# Designing an antibody against a Protocadherin Fat 4 domain

The target is a cadherin domain of human Protocadherin Fat 4. The site is a face of beta strands and neighbouring loops, and the binder is an antibody Fv.

Target sequence: DQLSYEVTLSESEPVNSRFFKVQASDKDSGANGEIAYTIAEGNTGDAFGIFPDGQLYIKSELDRELQDRYVLMVVASDRAVEPLSATVNVTVILEDVNDNRPLF

Starting design: VH: EVQLVESGGGLVQPGGSLRLSCAASGFTFSNYLIHWVRQAPGKGLEWVGWILPSLGTTDYADSVKGRFTISADTSKNTAYLQMNSLRAEDTAVYYCARLNGDPGYWGQGTLVTVSS VL: DIQMTQSPSSLSASVGDRVTITCRASQDILGEVAWYQQKPGKAPKLLIYSASRLQSGVPSRFSGSGSGTDFTLTISSLQPEDFATYYCQQQLSLSKTFGQGTKVEIK

Structure prediction before any mutation:
Amino acid sequence: DQLSYEVTLSESEPVNSRFFKVQASDKDSGANGEIAYTIAEGNTGDAFGIFPDGQLYIKSELDRELQDRYVLMVVASDRAVEPLSATVNVTVILEDVNDNRPLF
Amino acid sequence: EVQLVESGGGLVQPGGSLRLSCAASGFTFSNYLIHWVRQAPGKGLEWVGWILPSLGTTDYADSVKGRFTISADTSKNTAYLQMNSLRAEDTAVYYCARLNGDPGYWGQGTLVTVSS
Amino acid sequence: DIQMTQSPSSLSASVGDRVTITCRASQDILGEVAWYQQKPGKAPKLLIYSASRLQSGVPSRFSGSGSGTDFTLTISSLQPEDFATYYCQQQLSLSKTFGQGTKVEIK
Repeated sequence: DQLSYEVTLSESEPVNSRFFKVQASDKDSGANGEIAYTIAEGNTGDAFGIFPDGQLYIKSELDRELQDRYVLMVVASDRAVEPLSATVNVTVILEDVNDNRPLF
Repeated sequence: EVQLVESGGGLVQPGGSLRLSCAASGFTFSNYLIHWVRQAPGKGLEWVGWILPSLGTTDYADSVKGRFTISADTSKNTAYLQMNSLRAEDTAVYYCARLNGDPGYWGQGTLVTVSS
Repeated sequence: DIQMTQSPSSLSASVGDRVTITCRASQDILGEVAWYQQKPGKAPKLLIYSASRLQSGVPSRFSGSGSGTDFTLTISSLQPEDFATYYCQQQLSLSKTFGQGTKVEIK
């Protein structure tokens, strides 16, 4: 099975907001600092970043009209001579900002 | 502007070797998977393999495992496809691509012809 | 590798027709399928991702549906520029395998 998660964010969520943490099976290989994380696909416009501990964050201002759904493929790899890697998909869905205009 | 430009295609005899290049620009090269996809004349698309340049990790389709090697030079923003033990069925246009999320992220392709 | 079986291999249609192309995955890929259009001599162009999401700039006459193993691309009213070959592609795993393609030709 491919690990897959879904997260919904407001398009108005601030830059630098942390919204989801990926965690590889790093317990077998040691501390989290021995695992390298990369958002390898789906990161259109460099909209998201990932910290060394696997924490995803908003790196650039989001615009739902440009792209309302991201399927981020995060690759986690150990730093062994023959690296082993794992992948997880994090689907980010952007919701429209409520403009608060009255409706009948 | 994101660009991917393949080069290095040509005519090679069966059993021979050839190295293709994929020059990338307009994005942070080391952070994205670079895929190789080929298309034999008159045939469909066949995924060949990928590399994640920051980590150097790769994977390959069964049809090319053991014969093809993908590498990258992050200082040159370039991925490579080393093709060894070439066979007639490897004749194809070879594309490099960033897949998932943007229709403009394919190269123009480079033709490899494997013929006696 | 996940196998993608696409049907039909070709079809003939007229402008204005509704066209349906199907794709079956060899295992459950949830909703992680993409659809591409390719015209002769050109690189493929992404139309649909995540089974049903329309890529920016793609006309709304294109739509996708399905989940699990069975997926469909629909063109609601075929236009002259839509005569091309269409491919499905699984995106669940990093081995991004394609279906064998469906050529849509003028009747």

Binder residues carry H: for the heavy chain or L: for the light chain, and target residues have no prefix. Numbering runs sequentially along each chain. All structures and binding effects described here are computed, and none is measured.

## Candidate 1: H:p.Leu52Gln/L:p.Arg53Asp

The starting design has no reliable pose, so its contacts are unknown. What happens when H:Leu52 in CDR-H2 becomes polar and L:Arg53 in CDR-L2 reverses its charge?

Result: The pair is predicted to impair binding and is dropped. The pose remains uncertain, leaving no contacts to explain why.

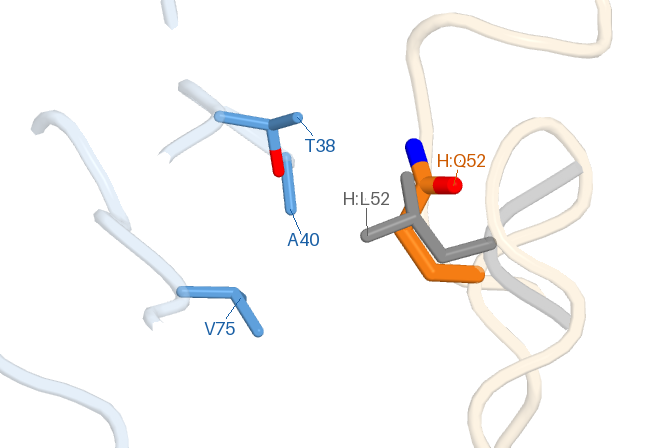
H:p.Leu52Gln, with the old side chain gray, the new one orange, and target residues Thr38, Ala40 and Val75 blue. Throughout, dashed lines are the polar contacts of just the one model drawn; the discussion ignores those that don't recur across predictions.

## Candidate 2: L:p.Gln91Asn

L:Gln91 in CDR-L3 likewise has no known partners. What does shortening this amide side chain by one carbon do?

Result: It is predicted to improve binding, giving a new best design so far. A defined pose emerges, with L:Asn91 grazing Glu41 and Met73. Such light contact suggests that the shorter side chain mainly helps the loop fit.

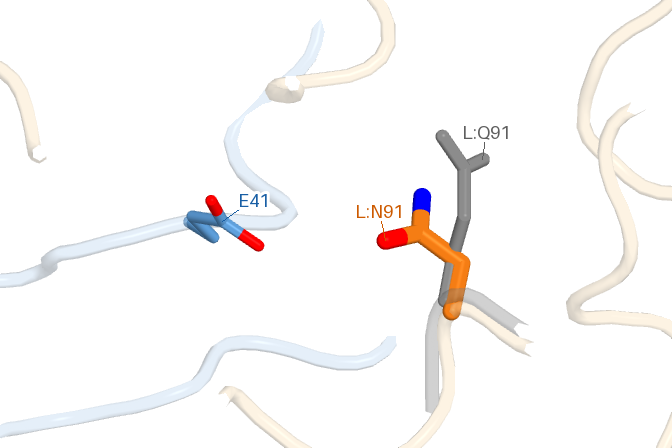
L:p.Gln91Asn beside target Glu41.

## Candidate 3: H:p.Leu33Phe/L:p.Ser93Ile

H:Leu33 in CDR-H1 rests against Ala40 and Glu41, while L:Ser93 in CDR-L3 brushes Gln2 and Met73. How do larger hydrophobic residues fare?

Result: They are predicted to impair binding severely and are discarded. No dependable pose remains. Crowding is plausible, but either substitution could be responsible.

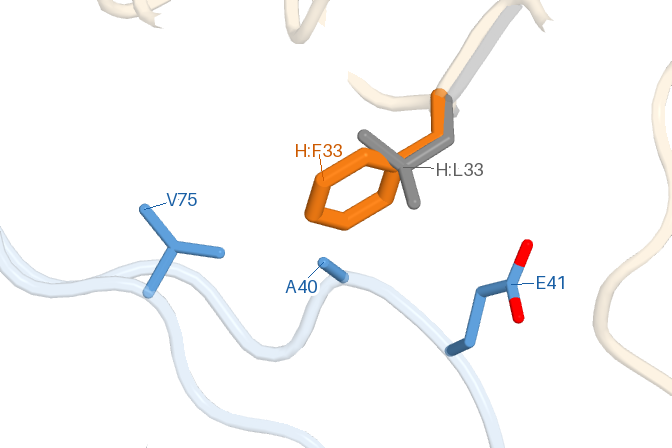
H:p.Leu33Phe with target Ala40, Glu41 and Val75.

## Candidate 4: L:p.Asn91Gln/L:p.Lys96Val

In CDR-L3, L:Asn91 grazes Glu41 and Met73, and L:Lys96 forms a salt bridge with Glu41. What follows from restoring glutamine and replacing the lysine with valine?

Result: This candidate is predicted to impair binding greatly and is set aside. The pose becomes uncertain. Valine cannot pair with a carboxylate, and the reversal undoes an earlier gain, so both may contribute.

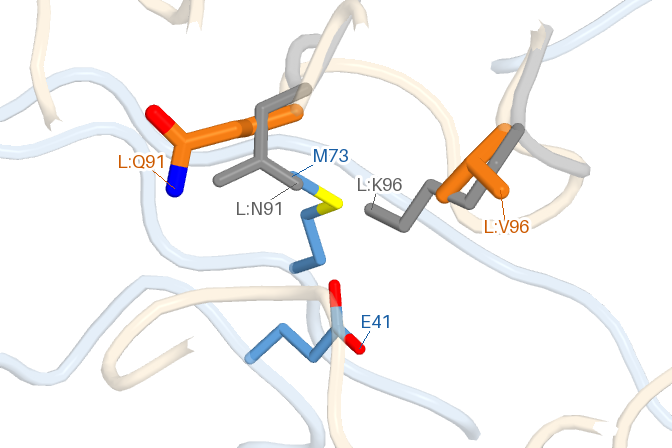
L:p.Asn91Gln/L:p.Lys96Val near target Glu41 and Met73.

## Candidate 5: H:p.Leu55Lys/H:p.Leu99Tyr

H:Leu55 in CDR-H2 lies against Ser77, and H:Leu99 in CDR-H3 just reaches Glu41. What do a positive charge and an aromatic ring do in their places?

Result: Together they are predicted to impair binding sharply, so both leucines stay. The binder cannot be placed reliably. Lysine may be costly to bury, or tyrosine too bulky near Glu41.

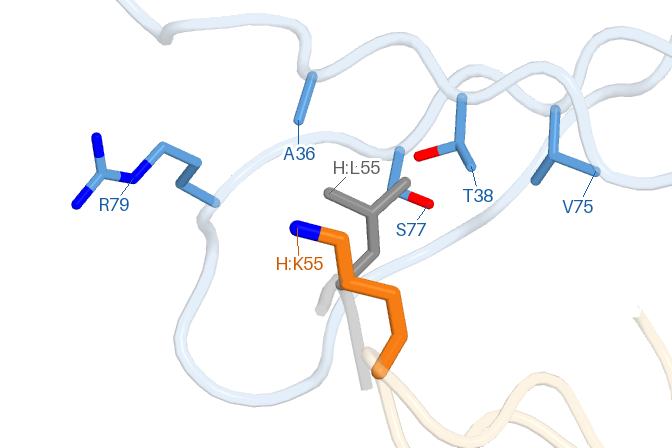
H:p.Leu55Lys with target Val75, Ser77 and Arg79.

## Candidate 6: H:p.Gly101Gln/L:p.Leu92Trp

H:Gly101 in CDR-H3 has no consistent target contact, while L:Leu92 in CDR-L3 makes a backbone hydrogen bond to Asn89. What if both grow?

Result: The pair is predicted to improve binding and is carried forward. L:Trp92 keeps the backbone bond and settles against Gln2, Ser4 and Val71. H:Gln101 skims Gly42 and Thr44, while H:Asp102 loses its packing against Thr44. The broad indole ring plausibly helps by covering more surface, although neither substitution is tested alone.

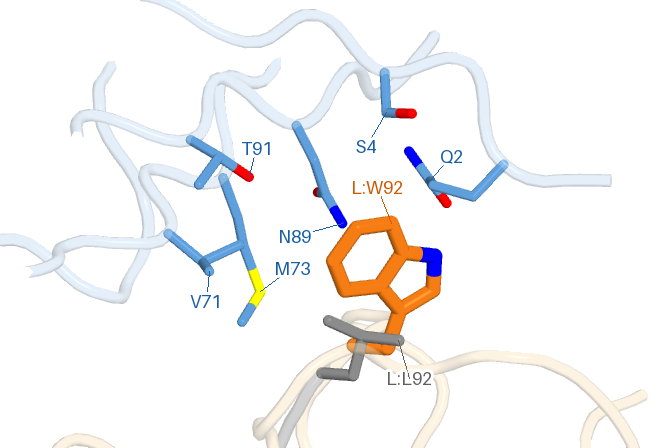
L:p.Leu92Trp among target Gln2, Ser4, Val71 and Asn89.

## Candidate 7: H:p.Leu55Asp/L:p.Arg53Thr

H:Leu55 contacts Ser77. L:Arg53 lies against Gln67, forms a salt bridge with Asp68 and hydrogen-bonds to the Arg69 backbone. How do aspartate and threonine compare?

Result: They are predicted to impair binding heavily, and neither is kept. No clear pose survives. Short, neutral threonine probably cannot replace the arginine's interactions, and aspartate puts charge where a hydrophobic side chain sat.

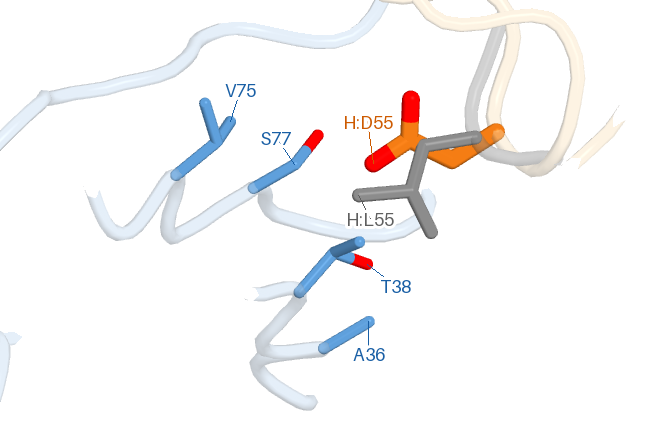
H:p.Leu55Asp with target Ala36, Thr38, Val75 and Ser77.

## Candidate 8: L:p.Lys96Arg

L:Lys96 pairs with Glu41. Does it matter which basic residue supplies the charge?

Result: Arginine is predicted to impair binding severely, so lysine stays. The salt bridge persists, so the contacts do not explain the loss. The wider guanidinium group may fit this space poorly.

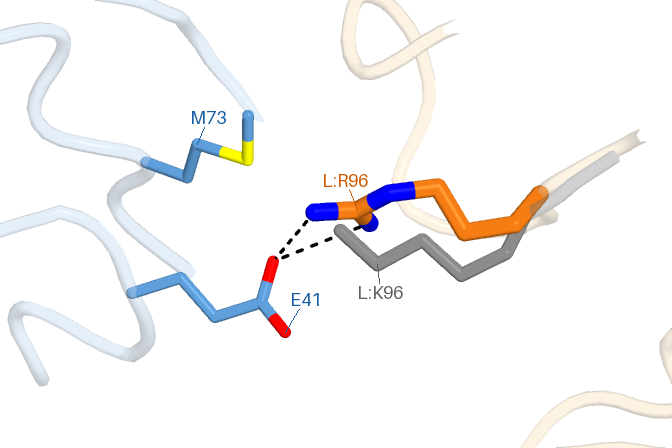
L:p.Lys96Arg beside target Glu41 and Met73.

## Candidate 9: L:p.Ser93Tyr/L:p.Lys96Tyr

L:Ser93 lightly contacts Gln2 and Met73, and L:Lys96 balances the charge of Glu41. What does tyrosine do at both positions?

Result: The combination is predicted to impair binding and is not retained. L:Tyr93 finds no steady partner, while L:Tyr96 presses against Glu41 and hydrogen-bonds to it. H:Leu33 gains a backbone hydrogen bond with Ala40 and joins H:Trp50 against Met73, but L:Leu94 loses its packing against Glu41 and Met73. The gains apparently do not repay the lost packing and salt bridge.

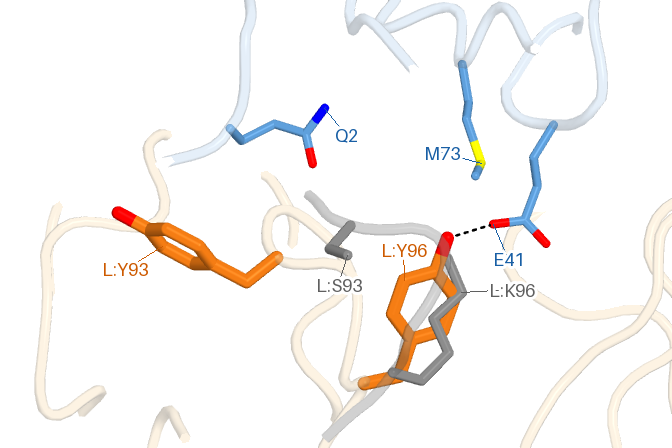
L:p.Ser93Tyr/L:p.Lys96Tyr with target Gln2, Glu41 and Met73.

## Candidate 10: H:p.Thr57Ala/L:p.Leu30Gln

H:Thr57 in CDR-H2 sits against Pro83 and Ser85, and L:Leu30 in CDR-L1 against Thr91. What comes of trimming the first and making the second polar?

Result: This candidate is predicted to improve binding and becomes the best design so far. H:Ala57 only brushes Val75, Ser77 and Ser85, while L:Gln30 hydrogen-bonds to Arg69 and Thr91. An amide probably suits these polar neighbours better than leucine, though the alanine may also contribute.

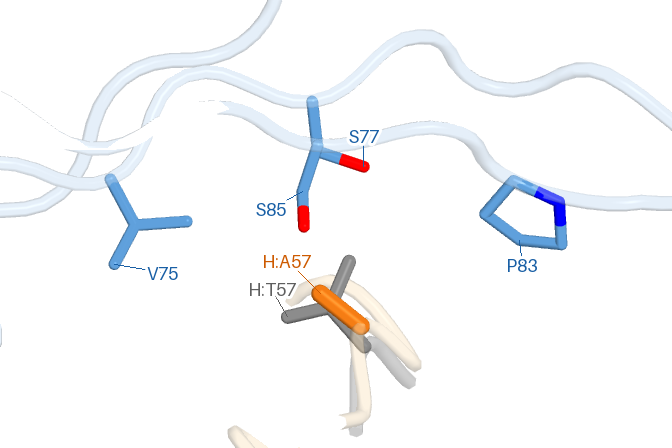
H:p.Thr57Ala near target Val75, Ser77, Pro83 and Ser85.

## Candidate 11: H:p.Ser54Lys/H:p.Asn100Asp

H:Ser54 in CDR-H2 grazes Thr38 and Arg79, and H:Asn100 in CDR-H3 grazes Glu41. What happens when both become charged?

Result: The pair is predicted to impair binding greatly and is dropped. The pose shifts, H:Lys54 just reaches Arg79, H:Asp100 has no stable contact, and L:Trp92 loses its packing against Gln2. Each new charge might be repelled by a like charge on the target.

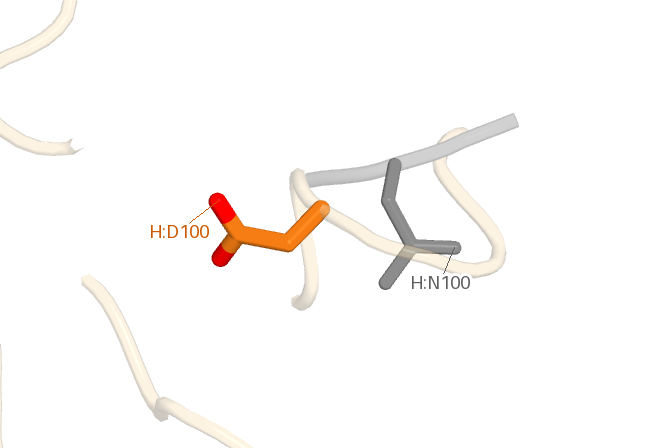
H:p.Asn100Asp, with no target residue close enough to draw.

## Candidate 12: H:p.Asn100Asp

H:Asn100 lies at the edge of Glu41. What does aspartate do here on its own?

Result: Predicted binding is essentially unchanged, and asparagine stays. H:Asp100 sits near the negative Glu41 at little apparent cost. The previous loss therefore probably stems from H:Lys54, alone or in combination.

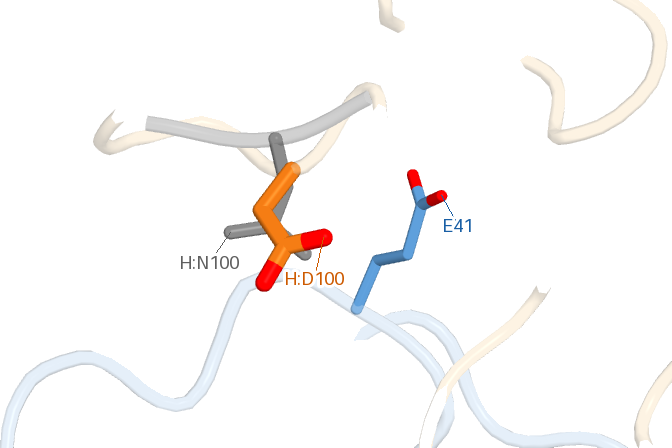
H:p.Asn100Asp beside target Glu41.

## Candidate 13: H:p.Leu99Ile/L:p.Glu32Phe

H:Leu99 skims Glu41, and L:Glu32 in CDR-L1 rests against Val71. How do isoleucine and phenylalanine fare?

Result: They are predicted to impair binding sharply and are discarded. Both keep the old contacts, but L:Gln30 loses its bond to Thr91, L:Arg53 its packing against Gln67, and L:Trp92 its packing against Val71. These light-chain losses suggest that the phenyl ring displaces its neighbours, though isoleucine may share responsibility.

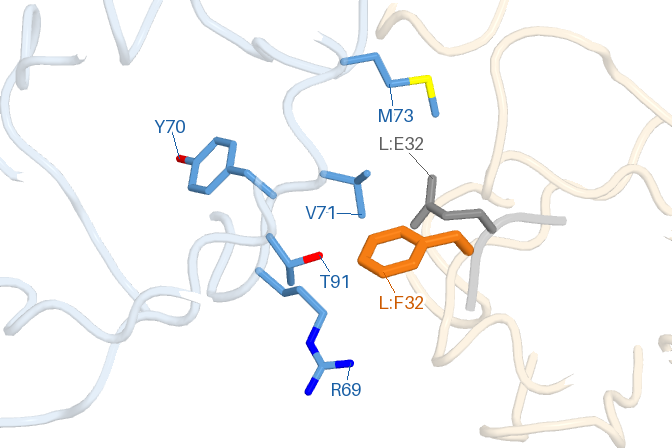
L:p.Glu32Phe with target Arg69, Val71 and Thr91.

## Candidate 14: H:p.His35Lys/L:p.Gln30Ser

H:His35 in CDR-H1 hydrogen-bonds to Glu41, as L:Gln30 does to Arg69 and Thr91. What changes with lysine and serine?

Result: This candidate is predicted to impair binding heavily and is set aside. H:Lys35 forms a salt bridge with Glu41, but L:Leu94 no longer packs there, and L:Ser30 bonds only to Arg69. Serine is probably too short, and another lysine beside Glu41 may disturb the existing arrangement.

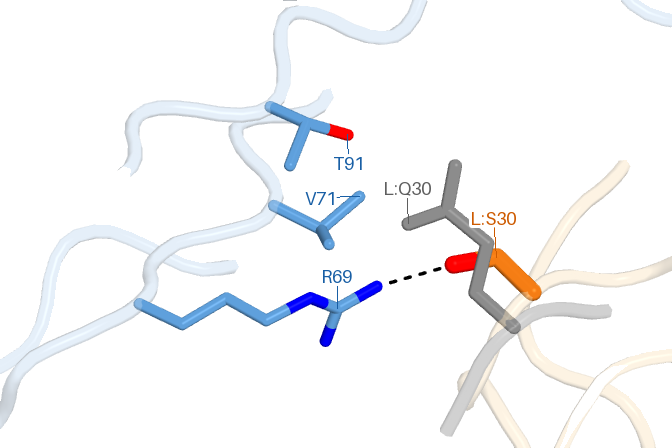
L:p.Gln30Ser near target Arg69, Val71 and Thr91.

## Candidate 15: H:p.Leu55Ile/L:p.Lys96Phe

H:Leu55 meets Ser77, and L:Lys96 pairs with Glu41. What is the effect of a leucine isomer and an aromatic ring?

Result: They are predicted to impair binding severely, and neither is kept. The pose is no longer reliable. Losing the charged partner of Glu41 is a likely cause, although isoleucine's effect cannot be separated.

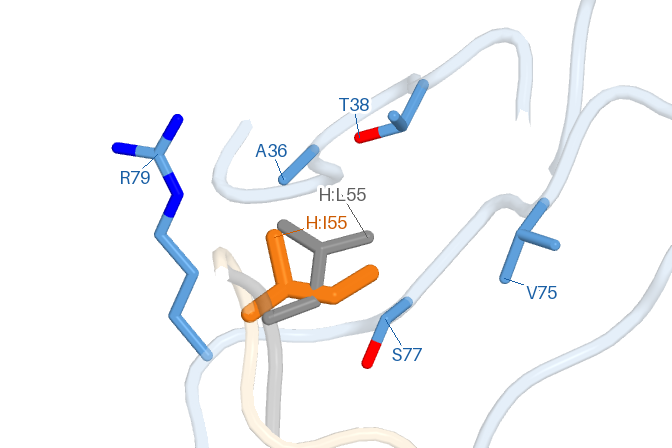
H:p.Leu55Ile with target Val75, Ser77 and Arg79.

## Candidate 16: H:p.Leu33Lys/L:p.Arg53His

H:Leu33 covers Ala40 and Glu41. L:Arg53 now both hydrogen-bonds to Gln67 and lies against it, while pairing with Asp68. How do lysine and histidine compare?

Result: The pair is predicted to impair binding greatly and is dropped. No trustworthy pose emerges. Lysine may spoil the packing at Ala40, and the shorter, mostly neutral histidine is unlikely to sustain the salt bridge.

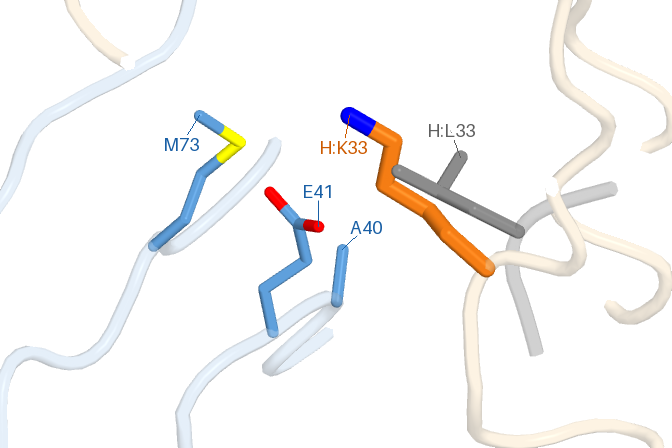
H:p.Leu33Lys beside target Ala40, Glu41 and Met73.

## Candidate 17: H:p.Leu33Tyr/H:p.Gln101Ser

H:Leu33 contacts Ala40 and Glu41, and H:Gln101 now hydrogen-bonds to Thr44. What if the first grows and the second shrinks?

Result: The substitutions are predicted to impair binding sharply, so the best design so far stands. The binder's placement becomes uncertain. Tyrosine may crowd the leucine's space, and serine may fall short of Thr44.

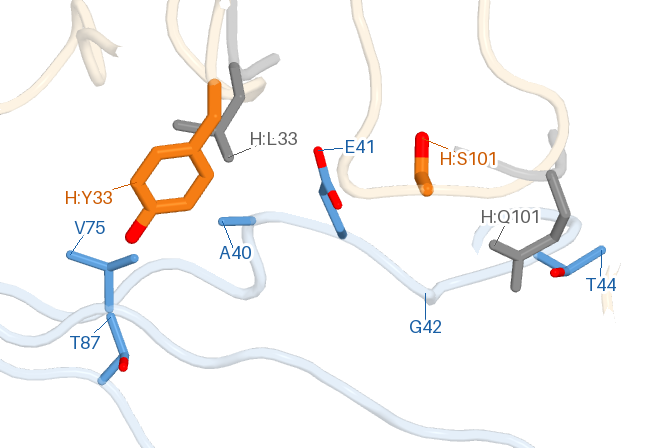
H:p.Leu33Tyr/H:p.Gln101Ser with target Ala40, Glu41, Gly42 and Thr44.

## The final design: H:p.Thr57Ala/H:p.Gly101Gln/L:p.Leu30Gln/L:p.Gln91Asn/L:p.Leu92Trp

Candidate 10 is the overall best. It is predicted to bind far better than the starting design, with moderate confidence in the modelled interface.

Final sequence: VH: EVQLVESGGGLVQPGGSLRLSCAASGFTFSNYLIHWVRQAPGKGLEWVGWILPSLGATDYADSVKGRFTISADTSKNTAYLQMNSLRAEDTAVYYCARLNQDPGYWGQGTLVTVSS VL: DIQMTQSPSSLSASVGDRVTITCRASQDIQGEVAWYQQKPGKAPKLLIYSASRLQSGVPSRFSGSGSGTDFTLTISSLQPEDFATYYCQQNWSLSKTFGQGTKVEIK

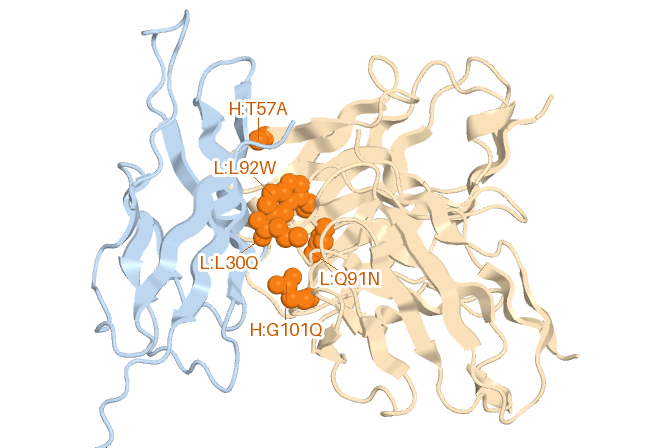
The final complex, with the target pale blue, the binder pale orange, and side chains that differ from the start as orange spheres.

## What this target wants from a binder

The predictions favor a close fit around target Glu41: a salt bridge from L:Lys96, a hydrogen bond from H:His35, and aliphatic packing from H:Leu33 and L:Leu94, with the short L:Asn91 alongside. Charge alone appears insufficient, since arginine in place of L:Lys96 keeps the bridge yet is predicted to bind far worse.

Across the strands, they favor hydrophobic cover, with H:Leu52 on Thr38 and Val75, H:Leu55 on Ser77, and L:Trp92 over Gln2, Ser4, Val71 and Asn89. The polar edges suit long polar side chains: L:Arg53 at Gln67 and Asp68, L:Gln30 at Arg69 and Thr91, and H:Gln101 at Thr44.

The predictions disfavor replacing L:Lys96, L:Arg53 or H:Leu55, adding rings or extra lysines around Glu41, and putting phenylalanine at L:Glu32 or lysine at H:Ser54. Most of these warnings come from paired substitutions, so they are less certain for any single position.